# A minibinder on the helical face of ribosomal RNA large subunit methyltransferase H

## The starting design and how it sat

The target was the bacterial ribosomal RNA large subunit methyltransferase H, an enzyme that methylates the large ribosomal RNA.

Target sequence: MIKIICVGKIKESFYREAVQEYLKRLSKYTRIEIQEVADDGSLEPQTQVHRESERVMKQIQAKDYVILMDIDGRELSSSDFARELDQTFLTNSNITFVIGGSYGLDDTVRSRANARISFSKMTFPHQLFRVILLEQIYRAYKIINHETYHK

The binder was a helical minibinder of 70 residues.

Starting design: NSEEKFYKIFLINLMKLMKERDKNEDGLYSDEELDSFFKDFKKALKENGFDEDDPAIKQFIKNMKEILGR

Backbone model:
Amino acid sequence: MIKIICVGKIKESFYREAVQEYLKRLSKYTRIEIQEVADDGSLEPQTQVHRESERVMKQIQAKDYVILMDIDGRELSSSDFARELDQTFLTNSNITFVIGGSYGLDDTVRSRANARISFSKMTFPHQLFRVILLEQIYRAYKIINHETYHK
Amino acid sequence: NSEEKFYKIFLINLMKLMKERDKNEDGLYSDEELDSFFKDFKKALKENGFDEDDPAIKQFIKNMKEILGR
Repeated sequence: MIKIICVGKIKESFYREAVQEYLKRLSKYTRIEIQEVADDGSLEPQTQVHRESERVMKQIQAKDYVILMDIDGRELSSSDFARELDQTFLTNSNITFVIGGSYGLDDTVRSRANARISFSKMTFPHQLFRVILLEQIYRAYKIINHETYHK
Repeated sequence: NSEEKFYKIFLINLMKLMKERDKNEDGLYSDEELDSFFKDFKKALKENGFDEDDPAIKQFIKNMKEILGR
């Protein structure tokens, strides 16, 4: 099972439609869900980050293998990501991806994460990044299944 | 707004490209499919008043080629 915890809600229909299409395609390979946690309208960034991080932590279960999406994380190719995901599922039933808000997440989430990964050093709007993450997960399953078929 | 319009154009074109992916055995985009996609995306940007030679747009396209490609 894959869970994706996202800070903030999708506001635009074109992002929602893209996300829904990926979820439909991915449902053939795995149980997958997105959990949105509220972004905080705090005036101070540190307070916003702390509150958002608390909401994220509440959605993480003790048994979850947590992958934090982090621009400073290990940069992985699609092939390396696919291999790591495949290997991680050998010993874990639940993989949880975390996408932070505009100011990122605090050390409570970083300390809980089992891995921190990146697909690009470029920053993206967080709604677009959900689509990018779903694309990479979808590519990972296609790579895994293609390799399995041809073995 | 202009940023929202940019990403809307991008995603409309990406959803068209996803349908072409279903024909590929490994489920990845071919170089030909990506070249056609970015050509169509640039054309749509130009038709909507964007400058495709803007350095920020060029950088976005470069990074998306890496993310979507091999």

Every structure and every outcome below was computed, not measured, so all statements about binding are predictions.

In the starting model, helix 1 and helix 3 of the binder lay against the target. Near the start of helix 1, Tyr7 and Phe10 packed on the target's Leu128, Tyr7 also reached its Pro125, and Lys8 and Leu11 covered its Phe14. Further along, Met15 and Met18 met the target's Tyr22, while Arg21 and Asp22 faced its charged residues Glu135, Arg139 and Arg25. On helix 3, Phe60, Met64 and Ile67 all packed on the target's Phe124. The starting design served as the first baseline.

## The end of helix 1 and the loop beyond it

The first variant carried D22N. Asp22, near the end of helix 1, formed a salt bridge with the target's Arg25. Consequence of D22N: predicted binding was preserved, and the baseline stayed as it was. Asn22 still hydrogen-bonded to Arg25. The polar contact that remained probably made up for the lost charge pairing.

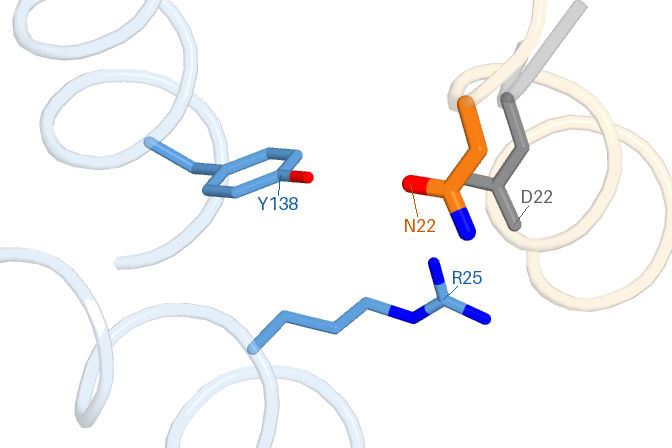
Close-up of D22N near the target's Arg25 and Tyr138, with the old side chain in gray, the new one in orange and the target's residues in blue. These views use one predicted model apiece and draw its polar contacts as dashes; only those that persist from model to model count as bonds in the text.

The second variant carried L28Y. Leu28 sat in the loop after helix 1 and packed on the target's Arg139 and Ile143. Benchmarked against the baseline, the L28Y variant was predicted to bind better, and Tyr28 was carried forward. It packed on the same two residues, while the neighbouring Tyr29 gained a hydrogen bond to the target's Glu135. A larger, aromatic side chain with some polarity plausibly suited a site that offers both a greasy and a charged neighbour.

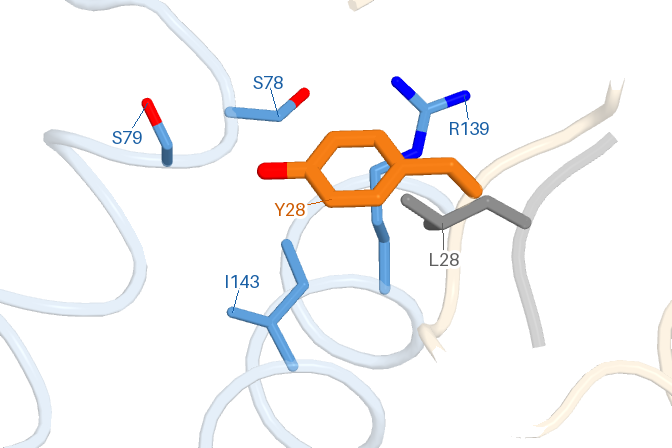
Close-up of L28Y beside the target's Ser78, Ser79, Arg139 and Ile143.

The next variant combined K19I, D26Y and I67L. Lys19 packed on the target's Glu21, and Asp26, in the loop, on its His146. Ile67, on helix 3, packed on the target's Ser120 and Phe124, and its backbone hydrogen-bonded to Gln136 and Arg139. With K19I, D26Y and I67L together, predicted binding deteriorated versus the baseline, and none was kept. Ile19 hardly met the target, Tyr26 kept His146, and Leu67 shifted to Phe119 and Ile132 and lost the backbone bond to Arg139. Tyr28 also lost its packing on Arg139. These losses may have contributed, but the three mutations cannot be separated.

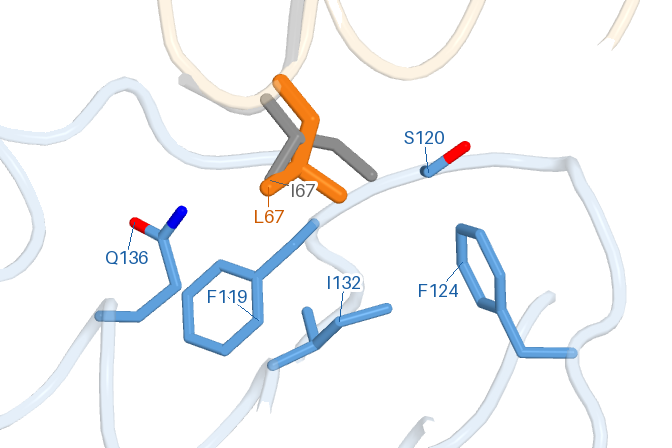
Close-up of I67L with the target's Phe119, Ser120, Phe124, Ile132 and Gln136.

Another triple variant joined E4L, D22E and L68M. Glu4, at the start of helix 1, packed on the target's Glu12 and Phe14, with its like charge close to Glu12. Asp22 bridged Arg25 and hydrogen-bonded to Tyr138, and Leu68, on helix 3, packed on Glu135 while its backbone bonded to Arg139. Under E4L, D22E and L68M, the interface was predicted to become neither stronger nor weaker, and the baseline was unchanged. Leu4 shed the like charge but also the contact with Phe14. Glu22 kept Arg25 and added a salt bridge with the target's Lys28, and Met68 kept only its backbone bond. Gains and losses may have cancelled, though no single mutation can be judged from this set.

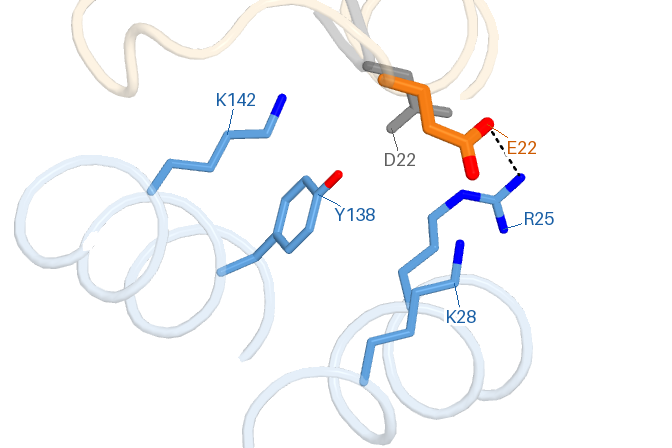
Close-up of D22E among the target's Arg25, Lys28, Tyr138 and Lys142.

## The greasy core between helix 1 and helix 3

F60A altered helix 3, where Phe60 packed on the target's Met122, Phe124 and Leu128. Consequence of F60A: predicted binding was greatly weakened, and Phe60 stayed. Ala60 had no steady contact with the target. The small side chain probably left a greasy surface uncovered that a large aromatic ring had filled.

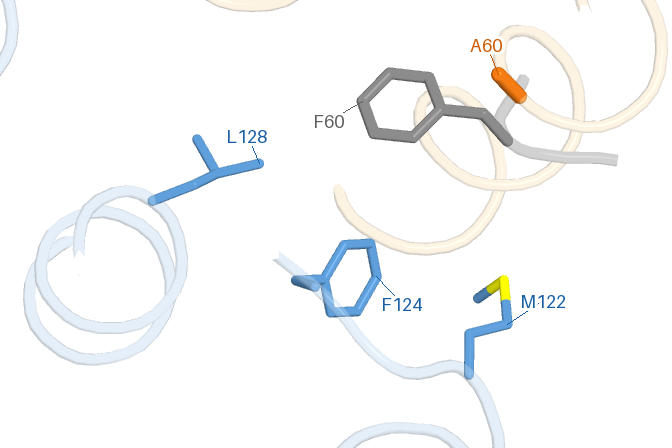
Close-up of F60A facing the target's Met122, Phe124 and Leu128.

K8I fell on helix 1, where Lys8 packed on the target's Phe14. Benchmarked against the baseline, the K8I variant was predicted to bind far worse, so Lys8 was retained. Ile8 still packed on Phe14, but Glu4 lost that residue and Asp22 lost its packing on Arg25. The loss of a positive charge may have mattered, yet the contacts do not fully explain so large a drop.

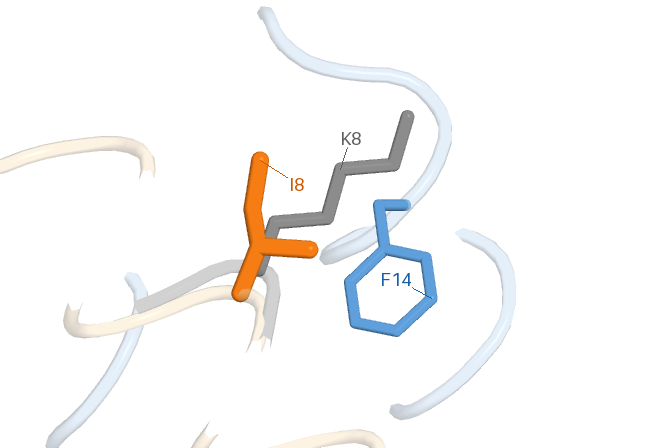
Close-up of K8I over the target's Phe14.

M18V shortened a side chain on helix 1 that packed on the target's Glu21, Tyr22 and Arg25. With M18V, predicted binding held steady versus the baseline, which kept Met18. Val18 gave up Glu21 but still packed on Tyr22 and Arg25, so a smaller greasy side chain appeared sufficient.

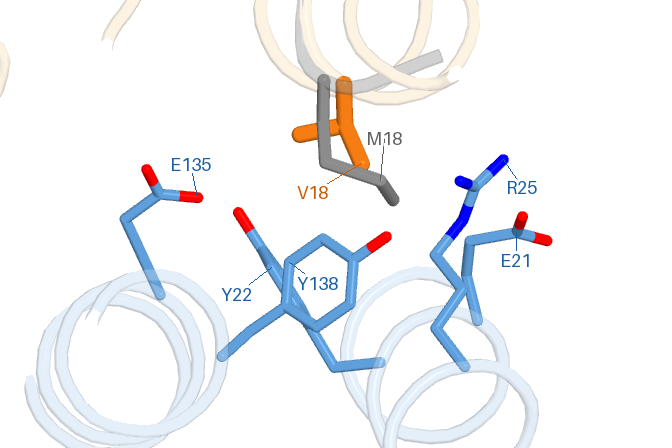
Close-up of M18V near the target's Glu21, Tyr22, Arg25, Glu135 and Tyr138.

The following variant brought together R21L, D22E and M64I. Arg21 formed a salt bridge with the target's Glu135 and packed on Tyr138, but its charge lay close to that of Arg139. Asp22 bridged Arg25 and hydrogen-bonded to Tyr138, and Met64, on helix 3, packed on Phe124 and Ile132. Under R21L, D22E and M64I, the interface was predicted to become stronger, and all three joined Tyr28 in the baseline. Leu21 packed on Tyr138, Arg139 and Lys142, Glu22 kept its salt bridge with Arg25, and Ile64 kept Phe124 but not Ile132. Removing a positive charge from beside Arg139 may have helped, although the gain belongs to the set as a whole.

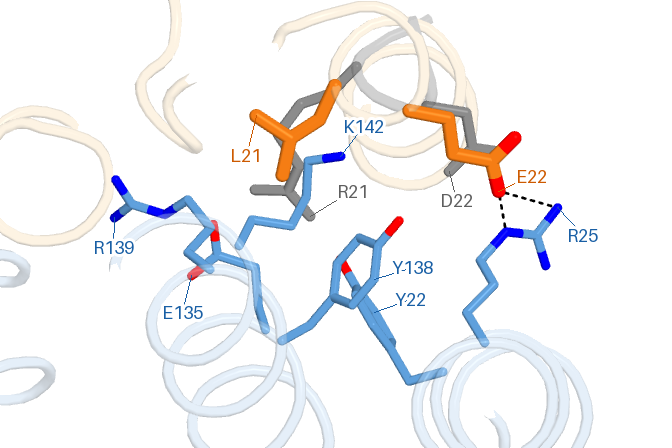
Close-up of R21L and D22E with the target's Tyr22, Arg25, Glu135, Tyr138, Arg139 and Lys142.

## The end of helix 3 and the connecting loop

I67K placed a charged side chain on helix 3. In the new baseline, Ile67 packed on the target's Phe119, Ser120, Phe124, Ile132 and Gln136, and its backbone bonded to Ser78, Gln136 and Arg139. Consequence of I67K: predicted binding was weakened, and Ile67 remained. The backbone bonds survived and the Lys67 side chain bonded to the backbone of Leu76, but packing shrank to Phe119 and Gln136. A charged side chain was probably a poor match for this largely greasy pocket.

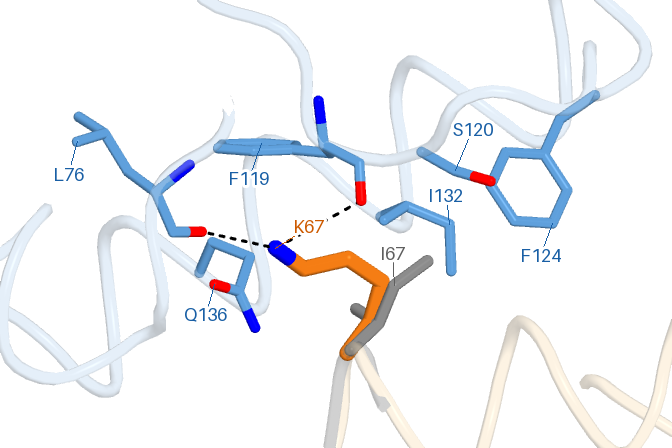
Close-up of I67K among the target's Leu76, Phe119, Ser120, Phe124, Ile132 and Gln136.

E25G lay in the loop after helix 1, where Glu25 made only glancing contact with the target's Lys142, His146 and His150. Benchmarked against the baseline, the E25G variant was predicted to bind about equally well, and Glu25 was left in place. Gly25 grazed Lys142 alone. With so little contact at the outset, there was probably little to lose.

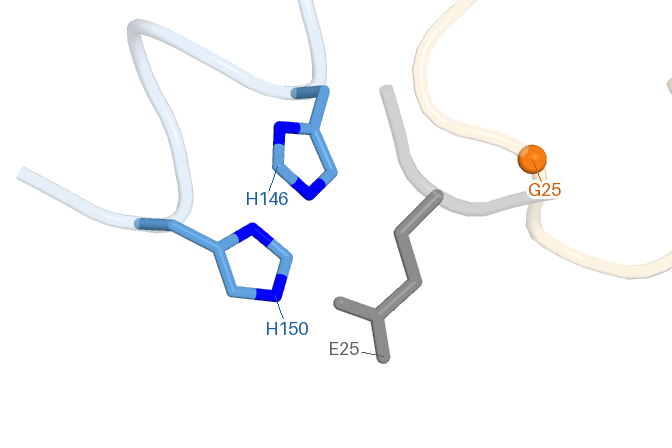
Close-up of E25G near the target's His146 and His150.

M18V was then tested in the new baseline, where Met18 packed on the target's Tyr22, Arg25 and Tyr138. With M18V, predicted binding again held steady versus the baseline, and Met18 stayed. Val18 packed on the same three residues, which suggests that greasy character counted for more here than length.

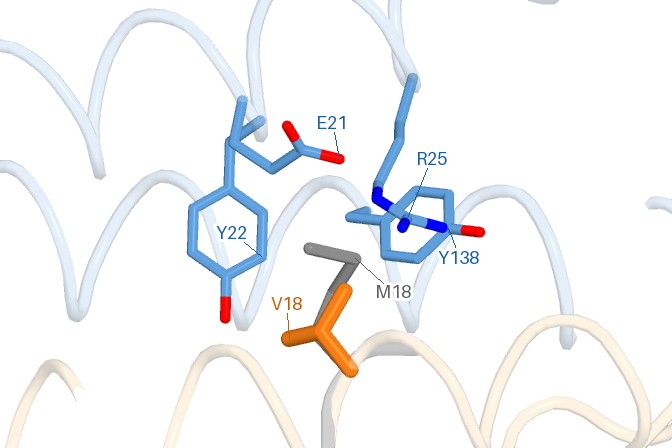
Close-up of M18V in the later baseline, with the target's Glu21, Tyr22, Arg25 and Tyr138.

L68A trimmed a helix 3 residue whose only listed contact was a backbone hydrogen bond to the target's Arg139. Under L68A, the interface was predicted to become far weaker, and Leu68 was kept. Ala68 preserved that bond, but the neighbouring Ile67 lost its backbone bonds to Ser78 and Gln136. The lost bulk may have disturbed this end of the helix, although the contacts at position 68 itself do not account for the result.

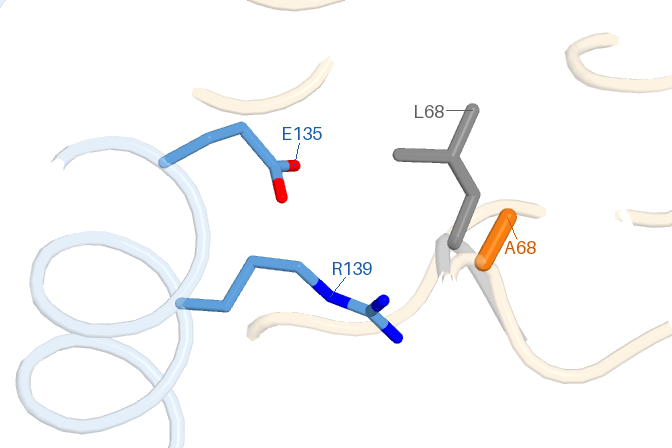
Close-up of L68A beside the target's Glu135 and Arg139.

Y28L returned the loop position to leucine. Tyr28 packed on the target's Ser79 and Ile143. Consequence of Y28L: predicted binding was weakened, and Tyr28 stayed. Leu28 kept Ile143 but not Ser79, in line with the earlier gain from the larger, more polar tyrosine.

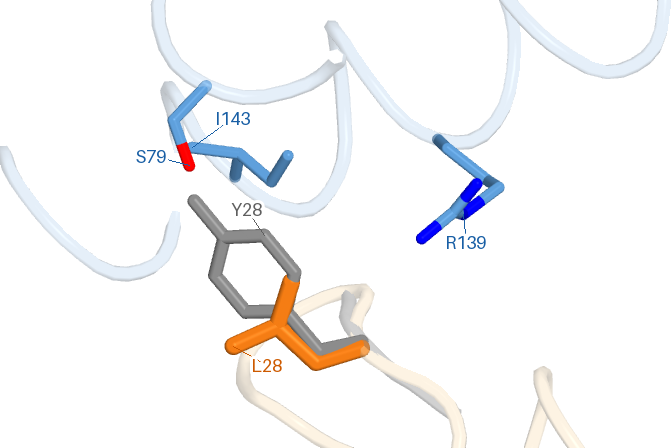
Close-up of Y28L near the target's Ser79, Arg139 and Ile143.

A further triple variant held G27V, Y28T and R70Q. Gly27 skimmed the target's Arg139, Lys142 and Ile143, Tyr28 packed on Ser79 and Ile143, and the backbone of Arg70, the last residue, bonded to Ser77, Ser78 and Ser79. Benchmarked against the baseline, the G27V, Y28T and R70Q variant was predicted to bind worse, and none was adopted. Val27 packed on Lys142, Ile143 and His146, but Thr28 made no steady contact and Gln70 lost its backbone bonds. The small Thr28 was a likely contributor, given Y28L, but the share of each mutation is unknown.

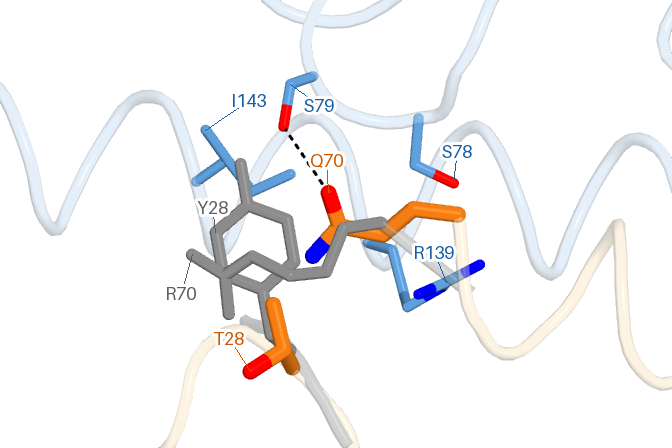
Close-up of Y28T and R70Q with the target's Ser78, Ser79, Arg139 and Ile143.

## Helix 1 from its end back to its start

Another variant combined M18D, E22D and E25H. Met18 packed on the target's Tyr22, Arg25 and Tyr138, Glu22 bridged Arg25, and Glu25 barely met the target. With M18D, E22D and E25H, predicted binding deteriorated sharply versus the baseline, and all three were dropped. Asp18 gained a salt bridge with Lys142 but brought its negative charge close to Glu135. Asp22 turned from Arg25 to Lys142, and Leu21 lost its packing on Tyr138, Arg139 and Lys142. A charge in a mostly greasy spot may have been costly, though the mutations were not separated.

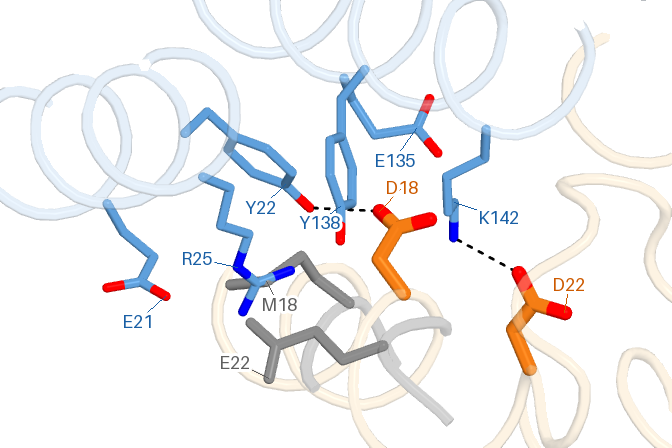
Close-up of M18D and E22D among the target's Glu21, Tyr22, Arg25, Glu135, Tyr138 and Lys142.

Y7W enlarged an aromatic side chain near the start of helix 1, where Tyr7 packed on the target's Pro125 and Leu128. Under Y7W, the interface was predicted to become weaker, and Tyr7 was retained. Trp7 packed on the same two residues, while Glu4 lost Glu12 and Phe60 lost Phe124. The bulkier ring may have pushed its surroundings out of place, which the contacts suggest but do not prove.

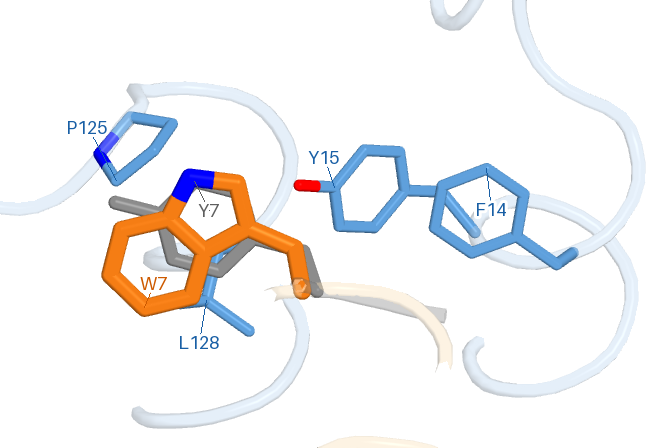
Close-up of Y7W near the target's Phe14, Tyr15, Pro125 and Leu128.

The best design overall was therefore the starting one with R21L, D22E, L28Y and M64I, and it was predicted to bind better than the start.

Final design: NSEEKFYKIFLINLMKLMKELEKNEDGYYSDEELDSFFKDFKKALKENGFDEDDPAIKQFIKNIKEILGR

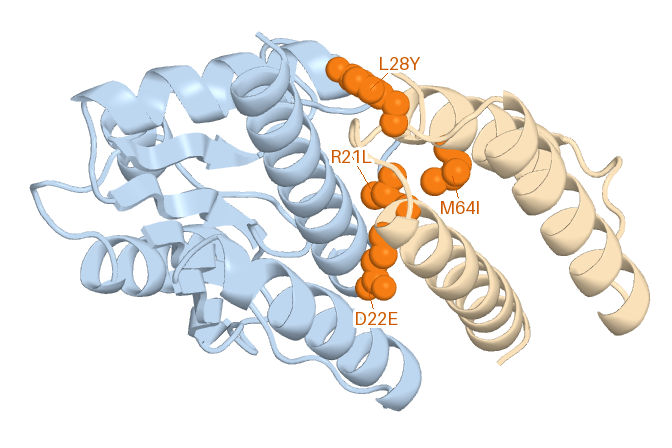
The whole final complex, with the target in pale blue, the binder in pale orange and the side chains that differ from the start as orange spheres.

## What this target wants from a binder

The predictions favored a large aromatic side chain at binder position 60, against the target's Met122, Phe124 and Leu128, and alanine there was to be avoided. They favored tyrosine over tryptophan at position 7, and isoleucine over lysine at position 67, which faces a largely greasy pocket. Leucine was strongly preferred to alanine at position 68, and lysine to isoleucine at position 8, though the contacts explained neither fully.

In the loop, tyrosine at position 28 was favored over leucine in both backgrounds tested. Position 18 accepted methionine or valine, while aspartate there appeared only in a much weaker triple variant. At position 22, a partner for the target's Arg25 seemed useful: aspartate and asparagine ranked alike, and glutamate belonged to the improved set. Leucine at position 21 and isoleucine at position 64 came with that same set, so their separate worth is unproven. Position 25 tolerated glycine and appeared to matter little.

Overall, the predictions favored well-filled greasy contacts along helices 1 and 3, with polar or charged groups kept for places where the target offers a partner.